A binder for this site has to cover a broad patch of aromatic and aliphatic side chains while accommodating the charged and polar groups around its rim. The target is a helix-turn-helix (HTH) transcriptional regulator from Methanosarcinaceae, possibly a single domain of it, and the binder is a helical miniprotein of 85 residues.

Target sequence: MNDIEKKIIDIGHEIFKGYGVDDATAQILSILNFESNEISMEELAERTGYSLASISLKIKNIEIFWSIKRIHKSGSRKTYLYMEKNLLDAFAIQIRNGFETELNIAKMKITPLIEEYKSEVTTQEQKTKLHTYENYLSEINKFEELIQQIYDQINRLKKNQV

Starting binder: GEEEERERRRKIEELIEEGERVLEEFKELVRRKGGRVTPEEKAAAKRAMRRLFLEAADYVPSDNGDLLLELAHPFVKLMAQIVAL

The predicted pose of the binder on its target:
Amino acid sequence: MNDIEKKIIDIGHEIFKGYGVDDATAQILSILNFESNEISMEELAERTGYSLASISLKIKNIEIFWSIKRIHKSGSRKTYLYMEKNLLDAFAIQIRNGFETELNIAKMKITPLIEEYKSEVTTQEQKTKLHTYENYLSEINKFEELIQQIYDQINRLKKNQV
Amino acid sequence: GEEEERERRRKIEELIEEGERVLEEFKELVRRKGGRVTPEEKAAAKRAMRRLFLEAADYVPSDNGDLLLELAHPFVKLMAQIVAL
Repeated sequence: MNDIEKKIIDIGHEIFKGYGVDDATAQILSILNFESNEISMEELAERTGYSLASISLKIKNIEIFWSIKRIHKSGSRKTYLYMEKNLLDAFAIQIRNGFETELNIAKMKITPLIEEYKSEVTTQEQKTKLHTYENYLSEINKFEELIQQIYDQINRLKKNQV
Repeated sequence: GEEEERERRRKIEELIEEGERVLEEFKELVRRKGGRVTPEEKAAAKRAMRRLFLEAADYVPSDNGDLLLELAHPFVKLMAQIVAL
């Protein structure tokens, strides 16, 4: 590996450590950030010195938050990884995926169940549970509104990048 | 005026500090369980962080998108750490 390329990855390692993540995660993020092409999990393991199992577990934990795509190539059993590189798009995706992904699934699956439960409630204990469930939906809606406000502000910054 | 702005920033800082405590509690849980936290335990930490972020945002004036992004950054950093654990 070229000496300049190594220096760049080392600086990126320091940058990603600034998020407070563990050393291995920061190293993986730096390599993916500065790699122009997709890179296999096996190559990540070789370059970092971590086991393939350790790399796979860490990618599973962080891939949605950091917009790491899994790519399968014809004729290969290897999983390749590619990380989104536009910084403003990455920040918007981090906010959406880090705070919204769980909420979207819960809202789509839970909302119809809460409406069905509402039609069946008869006891005071059930009324209290219904209130808890409805408050959960209200929190989801408020958080989605917050995410949209942040996304709109990010988009204003992108317009000013002319 | 200036006093209201300073009070808003103080409230936001208090909520960011509470977010740091949520993260430290989750780290302690991870350490205590040898890294074997359940998806439900991780989701609970994420929910706690989400509630603090939403509460902090209530102190941001609707016309101050720059402050909104400023407060979002520390919460993104805190969430990045929960996610990675």

The starting design meets the target through its second and third helices. All structures and effects described here come from computational predictions assessed at the interface, and none is measured. Each variant is compared with the baseline, the best design up to that point, and changes carry forward only when a variant replaces it.

With A84L, the binder is predicted to bind more weakly. Ala84, at the end of helix 3, rests against Val21 in a target loop, whereas the leucine variant has no reliable docked arrangement. The likely explanation is too little room for the larger side chain.

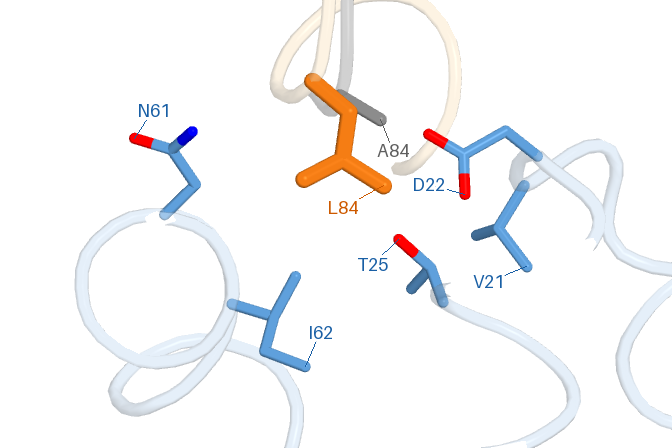
A84L beside target Val21, Asp22, Thr25, Asn61 and Ile62, with the old side chain in gray, the new one in orange and target residues in blue. In every panel, a dashed line is a polar contact in that particular model; the discussion ignores those that don't recur across predictions.

The P74A variant is predicted to bind much more tightly and becomes the baseline. Neither residue at this position in helix 3 touches the target consistently, but contacts appear elsewhere: binder Arg50, Ala72 and His73 now meet target Phe99, Ile150 and Phe91, respectively. Proline lacks the amide hydrogen needed for helical hydrogen bonding, so its removal probably lets the helix seat more evenly.

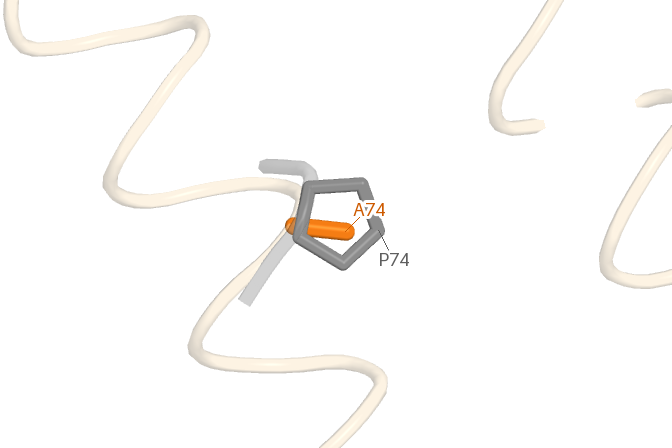
P74A, with no target residue near enough to be drawn.

V83Y is predicted to bind better and is carried forward. In the baseline, Val83 has no persistent contact. Tyrosine reaches target Phe65 and Gly98 and hydrogen-bonds to the backbone of Asn97, although binder Met79 loses touch with Gly98. A long aromatic side chain with a polar tip seems well suited to a spot offering both nonpolar surface and exposed backbone.

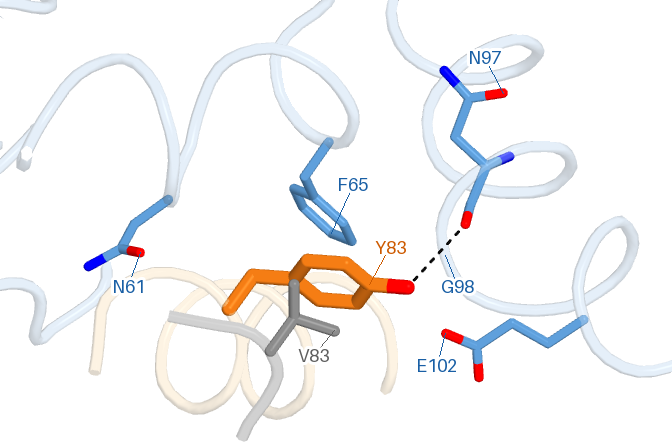
V83Y with target Asn61, Phe65, Asn97, Gly98 and Glu102.

Combining M79H and A80H in helix 3 gives a variant predicted to bind worse. Met79 lies against target Phe65 and Phe99; histidine keeps Phe99 and exchanges Phe65 for Gly98, including a backbone hydrogen bond. His80 adds Tyr19 and Trp66 to alanine's contact with Phe65. Despite these additions, binder Asp66 loses its salt bridge to target Arg156, and binder Gln81 its hydrogen bond to the Tyr19 backbone. Two polar rings may fit this aromatic patch poorly, but their effects cannot be separated.

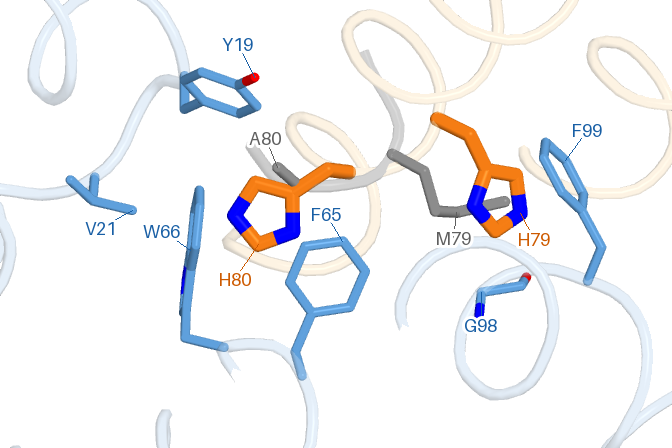
M79H and A80H with target Tyr19, Phe65, Trp66, Gly98 and Phe99.

L15Y is predicted to bind about as well as the baseline and is not kept. Neither side chain at this helix 1 position engages the target.

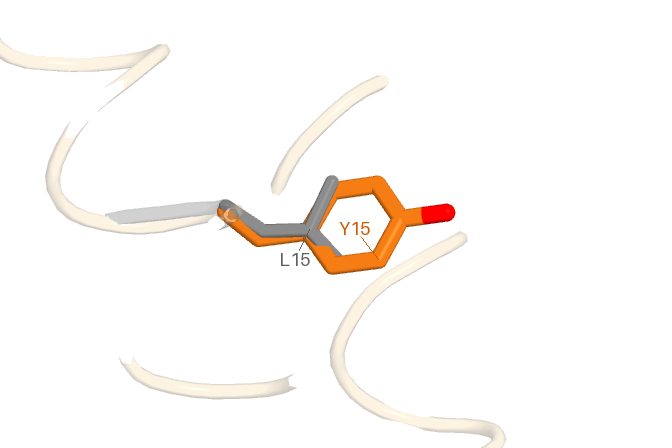
L15Y, with no target residue within drawing range.

A variant carrying F53L, D66N and L85N is predicted to bind much more weakly. Phe53 in helix 2 spans target Phe99, Phe143, Leu146 and Ile150, of which leucine retains only Phe99. Neutral Asn66 gives up the salt bridge to Arg156 and merely grazes Leu157, while Asn85 brushes Gly20 from a previously unengaged terminus. Reduced nonpolar coverage and the lost charge pair are both plausible causes.

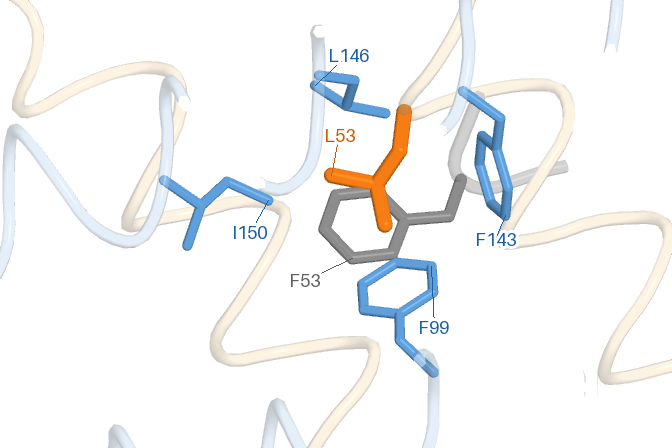
F53L with target Phe99, Phe143, Leu146 and Ile150.

Together, K27L, L69T and Q81N are predicted to bind much worse, and no dependable complex emerges. In the baseline, Lys27 only skims target Gly20, Leu69 lies against Gln153 and Leu157, and Gln81 contacts Tyr19 and Gly20, hydrogen-bonding to the Tyr19 backbone. Shortening side chains at both ends of helix 3 could loosen its hold, though no single change can be blamed.

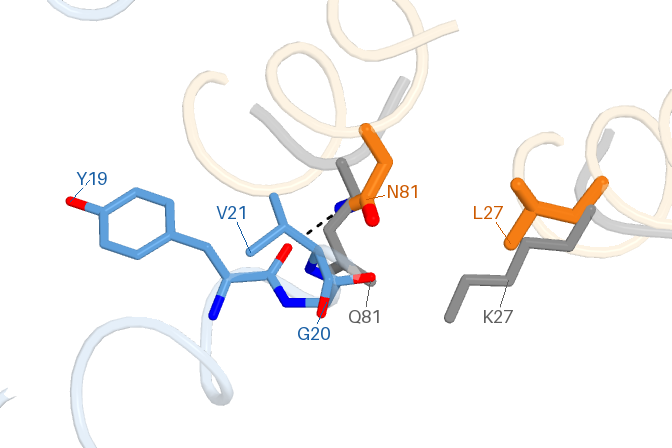
Q81N and K27L with target Tyr19, Gly20 and Val21.

The pair L54K and H73I is also predicted to bind much more weakly, again without a credible docked structure. Leu54 normally sits against target Lys142 and Phe143, and His73 against Phe91. Lysine would bring a positive charge next to Lys142, and isoleucine would replace a flat ring with a branched group; either could be responsible.

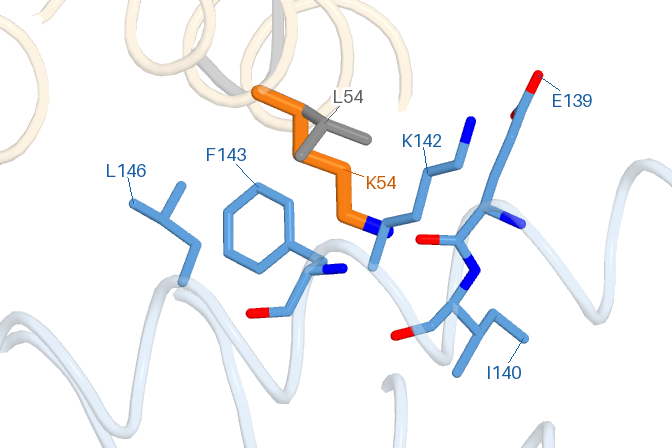
L54K, superimposed on the baseline pose, with target Glu139, Ile140, Lys142, Phe143 and Leu146.

With F53P and A72M, the design is predicted to bind much worse. Pro53 keeps only Phe99 of phenylalanine's target partners, and Met72 simply retains alanine's contact with Ile150. Salt bridges from binder Lys46 to target Glu102 and from binder Arg51 to target Glu139 disappear, consistent with proline distorting helix 2. The part played by methionine is unresolved.

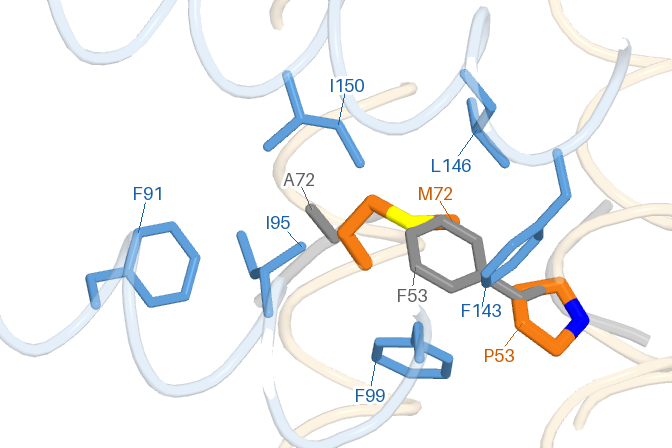
F53P and A72M with target Phe91, Ile95, Phe99, Phe143, Leu146 and Ile150.

The V76D and K77L variant is predicted to bind more weakly. Val76 nestles among target Phe65, Phe91, Gln94 and Ile95, while aspartate touches only the two phenylalanines. Leu77 preserves lysine's contact with Tyr19, and the binder's salt bridge to Arg156 is lost. Burying a carboxylate among nonpolar groups is the more likely liability, although it is not tested alone.

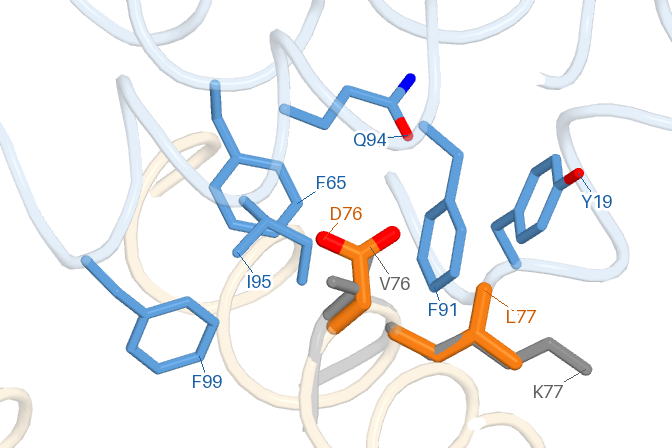
V76D and K77L with target Tyr19, Phe65, Phe91, Gln94, Ile95 and Phe99.

E17A, F53M and A57G together are predicted to bind more tightly, and all three enter the baseline. Position 17 stays away from the interface. Met53 holds target Phe99 and Phe143 but relinquishes Leu146 and Ile150, and Gly57 scarcely reaches Leu146, which alanine had contacted. Meanwhile binder Ala72, Phe75 and Met79 gain contacts with target Phe91, Phe99 and Gly98, respectively. A less bulky helix 2 may let helix 3 settle closer, but the gain belongs to the combination.

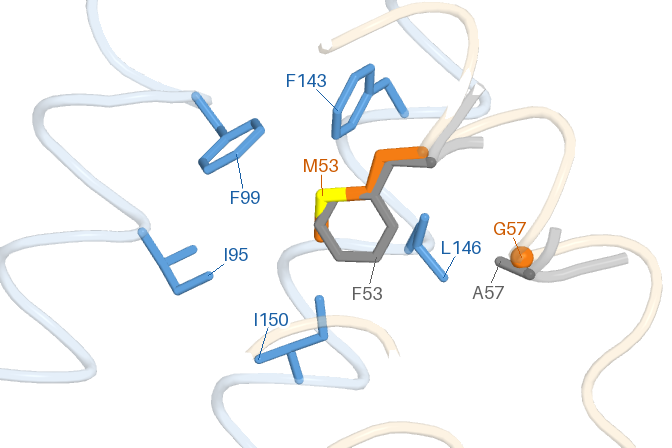
F53M and A57G with target Ile95, Phe99, Phe143, Leu146 and Ile150.

For V37I, predicted binding is essentially unchanged, and the baseline stands. This binder loop position makes no lasting target contact with either residue.

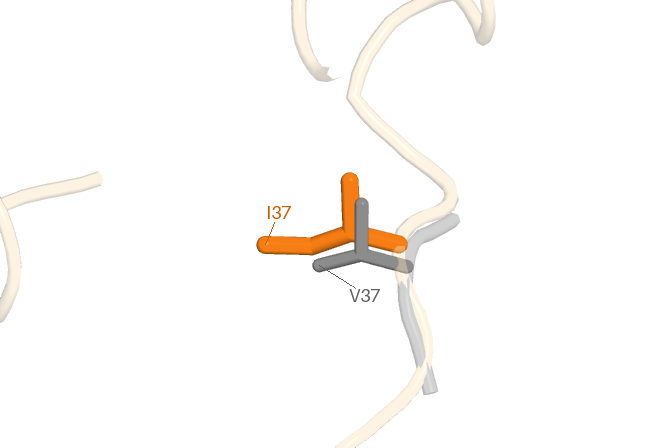
V37I, with no target residue close enough to show.

R50D is predicted to bind much more weakly. Arg50 in helix 2 lies along target Phe99, Glu102, Leu103 and Phe143, forms a salt bridge with Glu102 and hydrogen-bonds to the Gly98 backbone. The aspartate variant cannot be placed with confidence. It presumably lacks the reach for these contacts, and its charge would repel Glu102.

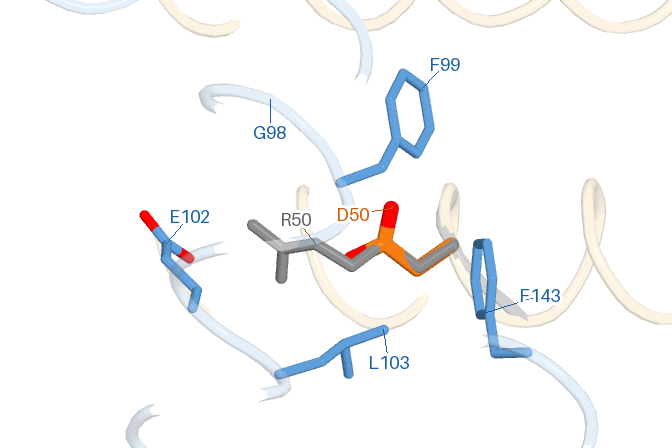
R50D, overlaid on the baseline pose, with target Gly98, Phe99, Glu102, Leu103 and Phe143.

Pairing R50I with L69A yields a design predicted to bind much worse. Ile50 preserves the nonpolar contacts with target Phe99, Leu103 and Phe143 but loses both polar interactions. Ala69 loses Leu157 and only just meets Gln153. The result suggests that hydrophobic contact alone is insufficient at position 50, although the truncation at 69 could also explain it.

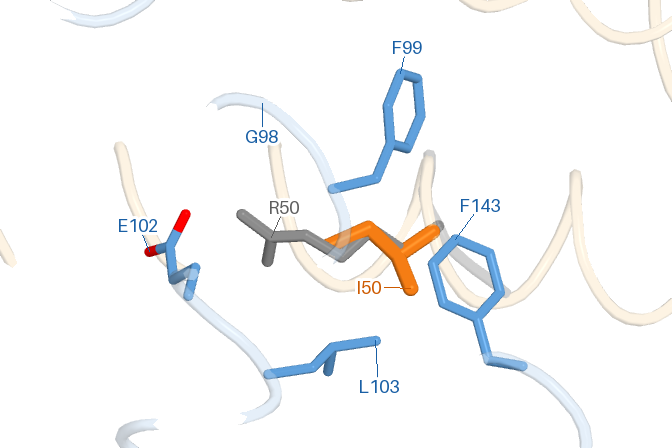
R50I with target Gly98, Phe99, Glu102, Leu103 and Phe143.

The Y83H variant is predicted to bind worse. Histidine still touches target Phe65 and Gly98, but its hydrogen bond goes to the backbone of Gly98 instead of Asn97. Binder Arg47 gains a salt bridge to target Glu139, while Arg50 loses its own to Glu102, and binder Phe75 and Val76 disengage from target Phe99 and Phe65, respectively. The shorter ring appears to support a less favorable seating than tyrosine does.

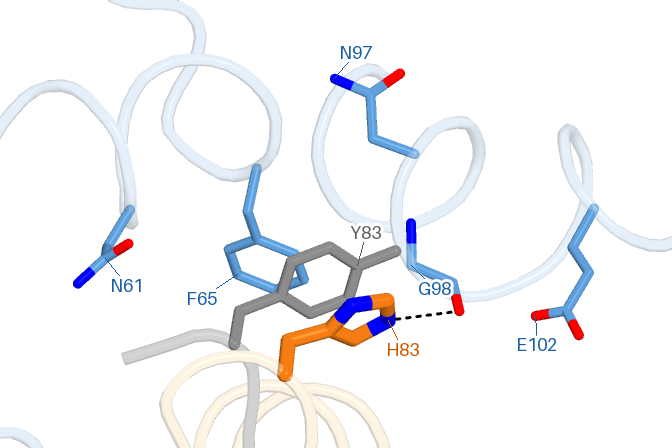
Y83H with target Asn61, Phe65, Asn97, Gly98 and Glu102.

With L54M and I82V, the binder is predicted to bind better, and both changes are retained. Met54 keeps leucine's contact with target Phe143 and shifts from Lys142 to Glu139, while position 82 remains out of contact. Binder Leu68 gains target Leu146, but Arg50 loses Leu103 and its salt bridge to Glu102, so that bridge is evidently dispensable here. Methionine's flexibility may help, though the contacts do not clearly account for the gain.

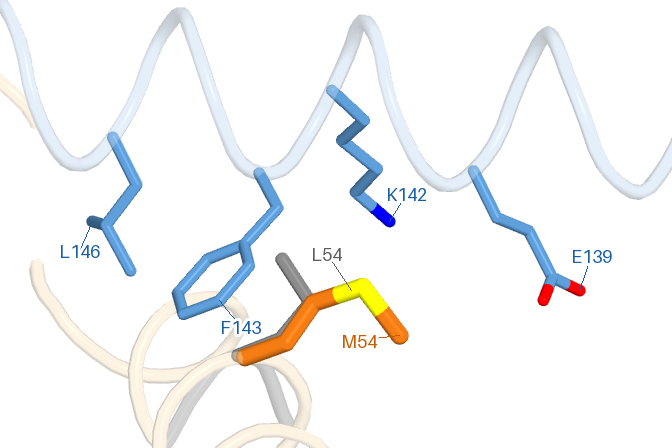
L54M with target Glu139, Lys142, Phe143 and Leu146.

The combination of F75L, V76W and Y83N is predicted to bind much more weakly and yields no trustworthy complex. It alters the contact of Phe75 with target Phe99, the enclosed site of Val76, and the reach of Tyr83 to Phe65 and Asn97. Tryptophan may overfill the valine site while the other changes remove aromatic surface, but their shares are unknown.

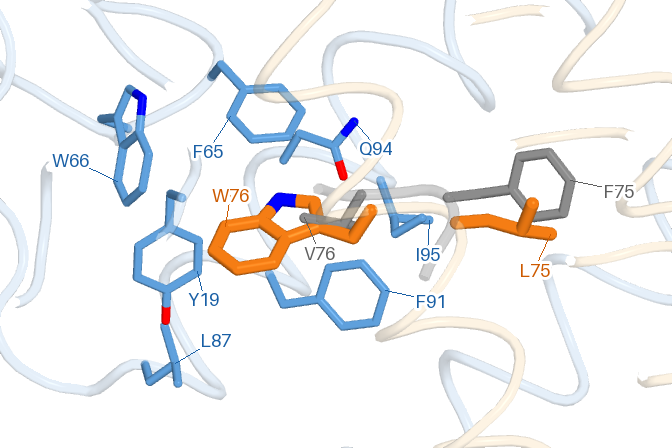
V76W and F75L with target Tyr19, Phe65, Trp66, Phe91, Gln94 and Ile95.

The best design carries E17A, F53M, L54M, A57G, P74A, I82V and V83Y. It is predicted to bind much more tightly than the starting design, with a confidently modelled interface.

Final binder: GEEEERERRRKIEELIAEGERVLEEFKELVRRKGGRVTPEEKAAAKRAMRRLMMEAGDYVPSDNGDLLLELAHAFVKLMAQVYAL

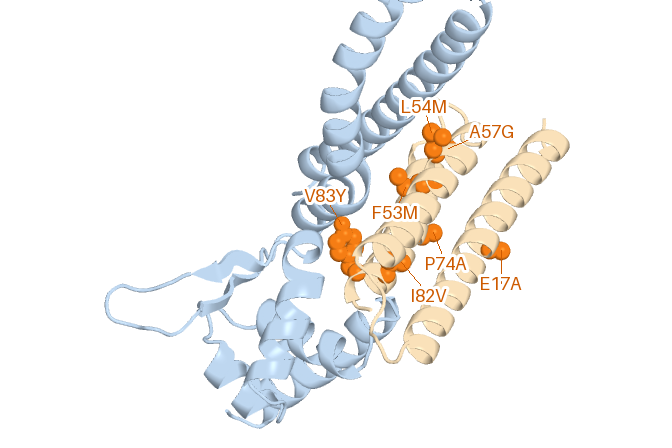
The final complex, with the target in pale blue, the binder in pale orange and side chains that differ from the start as orange spheres.

The predictions favor a proline-free helix 3 laid across target Phe65, Phe91, Ile95 and Phe99. On the binder, this means compact nonpolar residues at 72, 76, 80 and 84, larger ones at 75 and 79, and tyrosine at 83 to reach the Asn97 backbone. Leu68 and Leu69 cover the target helix running from Leu146 to Leu157, while Asp66 and Gln81 provide polar links to target Arg156 and the Tyr19 backbone. On helix 2, the favored set is arginine at 50, combining a long aliphatic stem with a hydrogen-bonding tip, and flexible nonpolar residues at 53 and 54 against target Phe143.

Single changes argue against aspartate at 50, proline at 74, histidine or valine in place of Tyr83, and leucine at 84. Combined changes suggest, less firmly, avoiding charge at 54 and 76, a large ring at 76, histidines at 79 and 80, leucine or proline at 53, and shorter side chains at 69 and 81.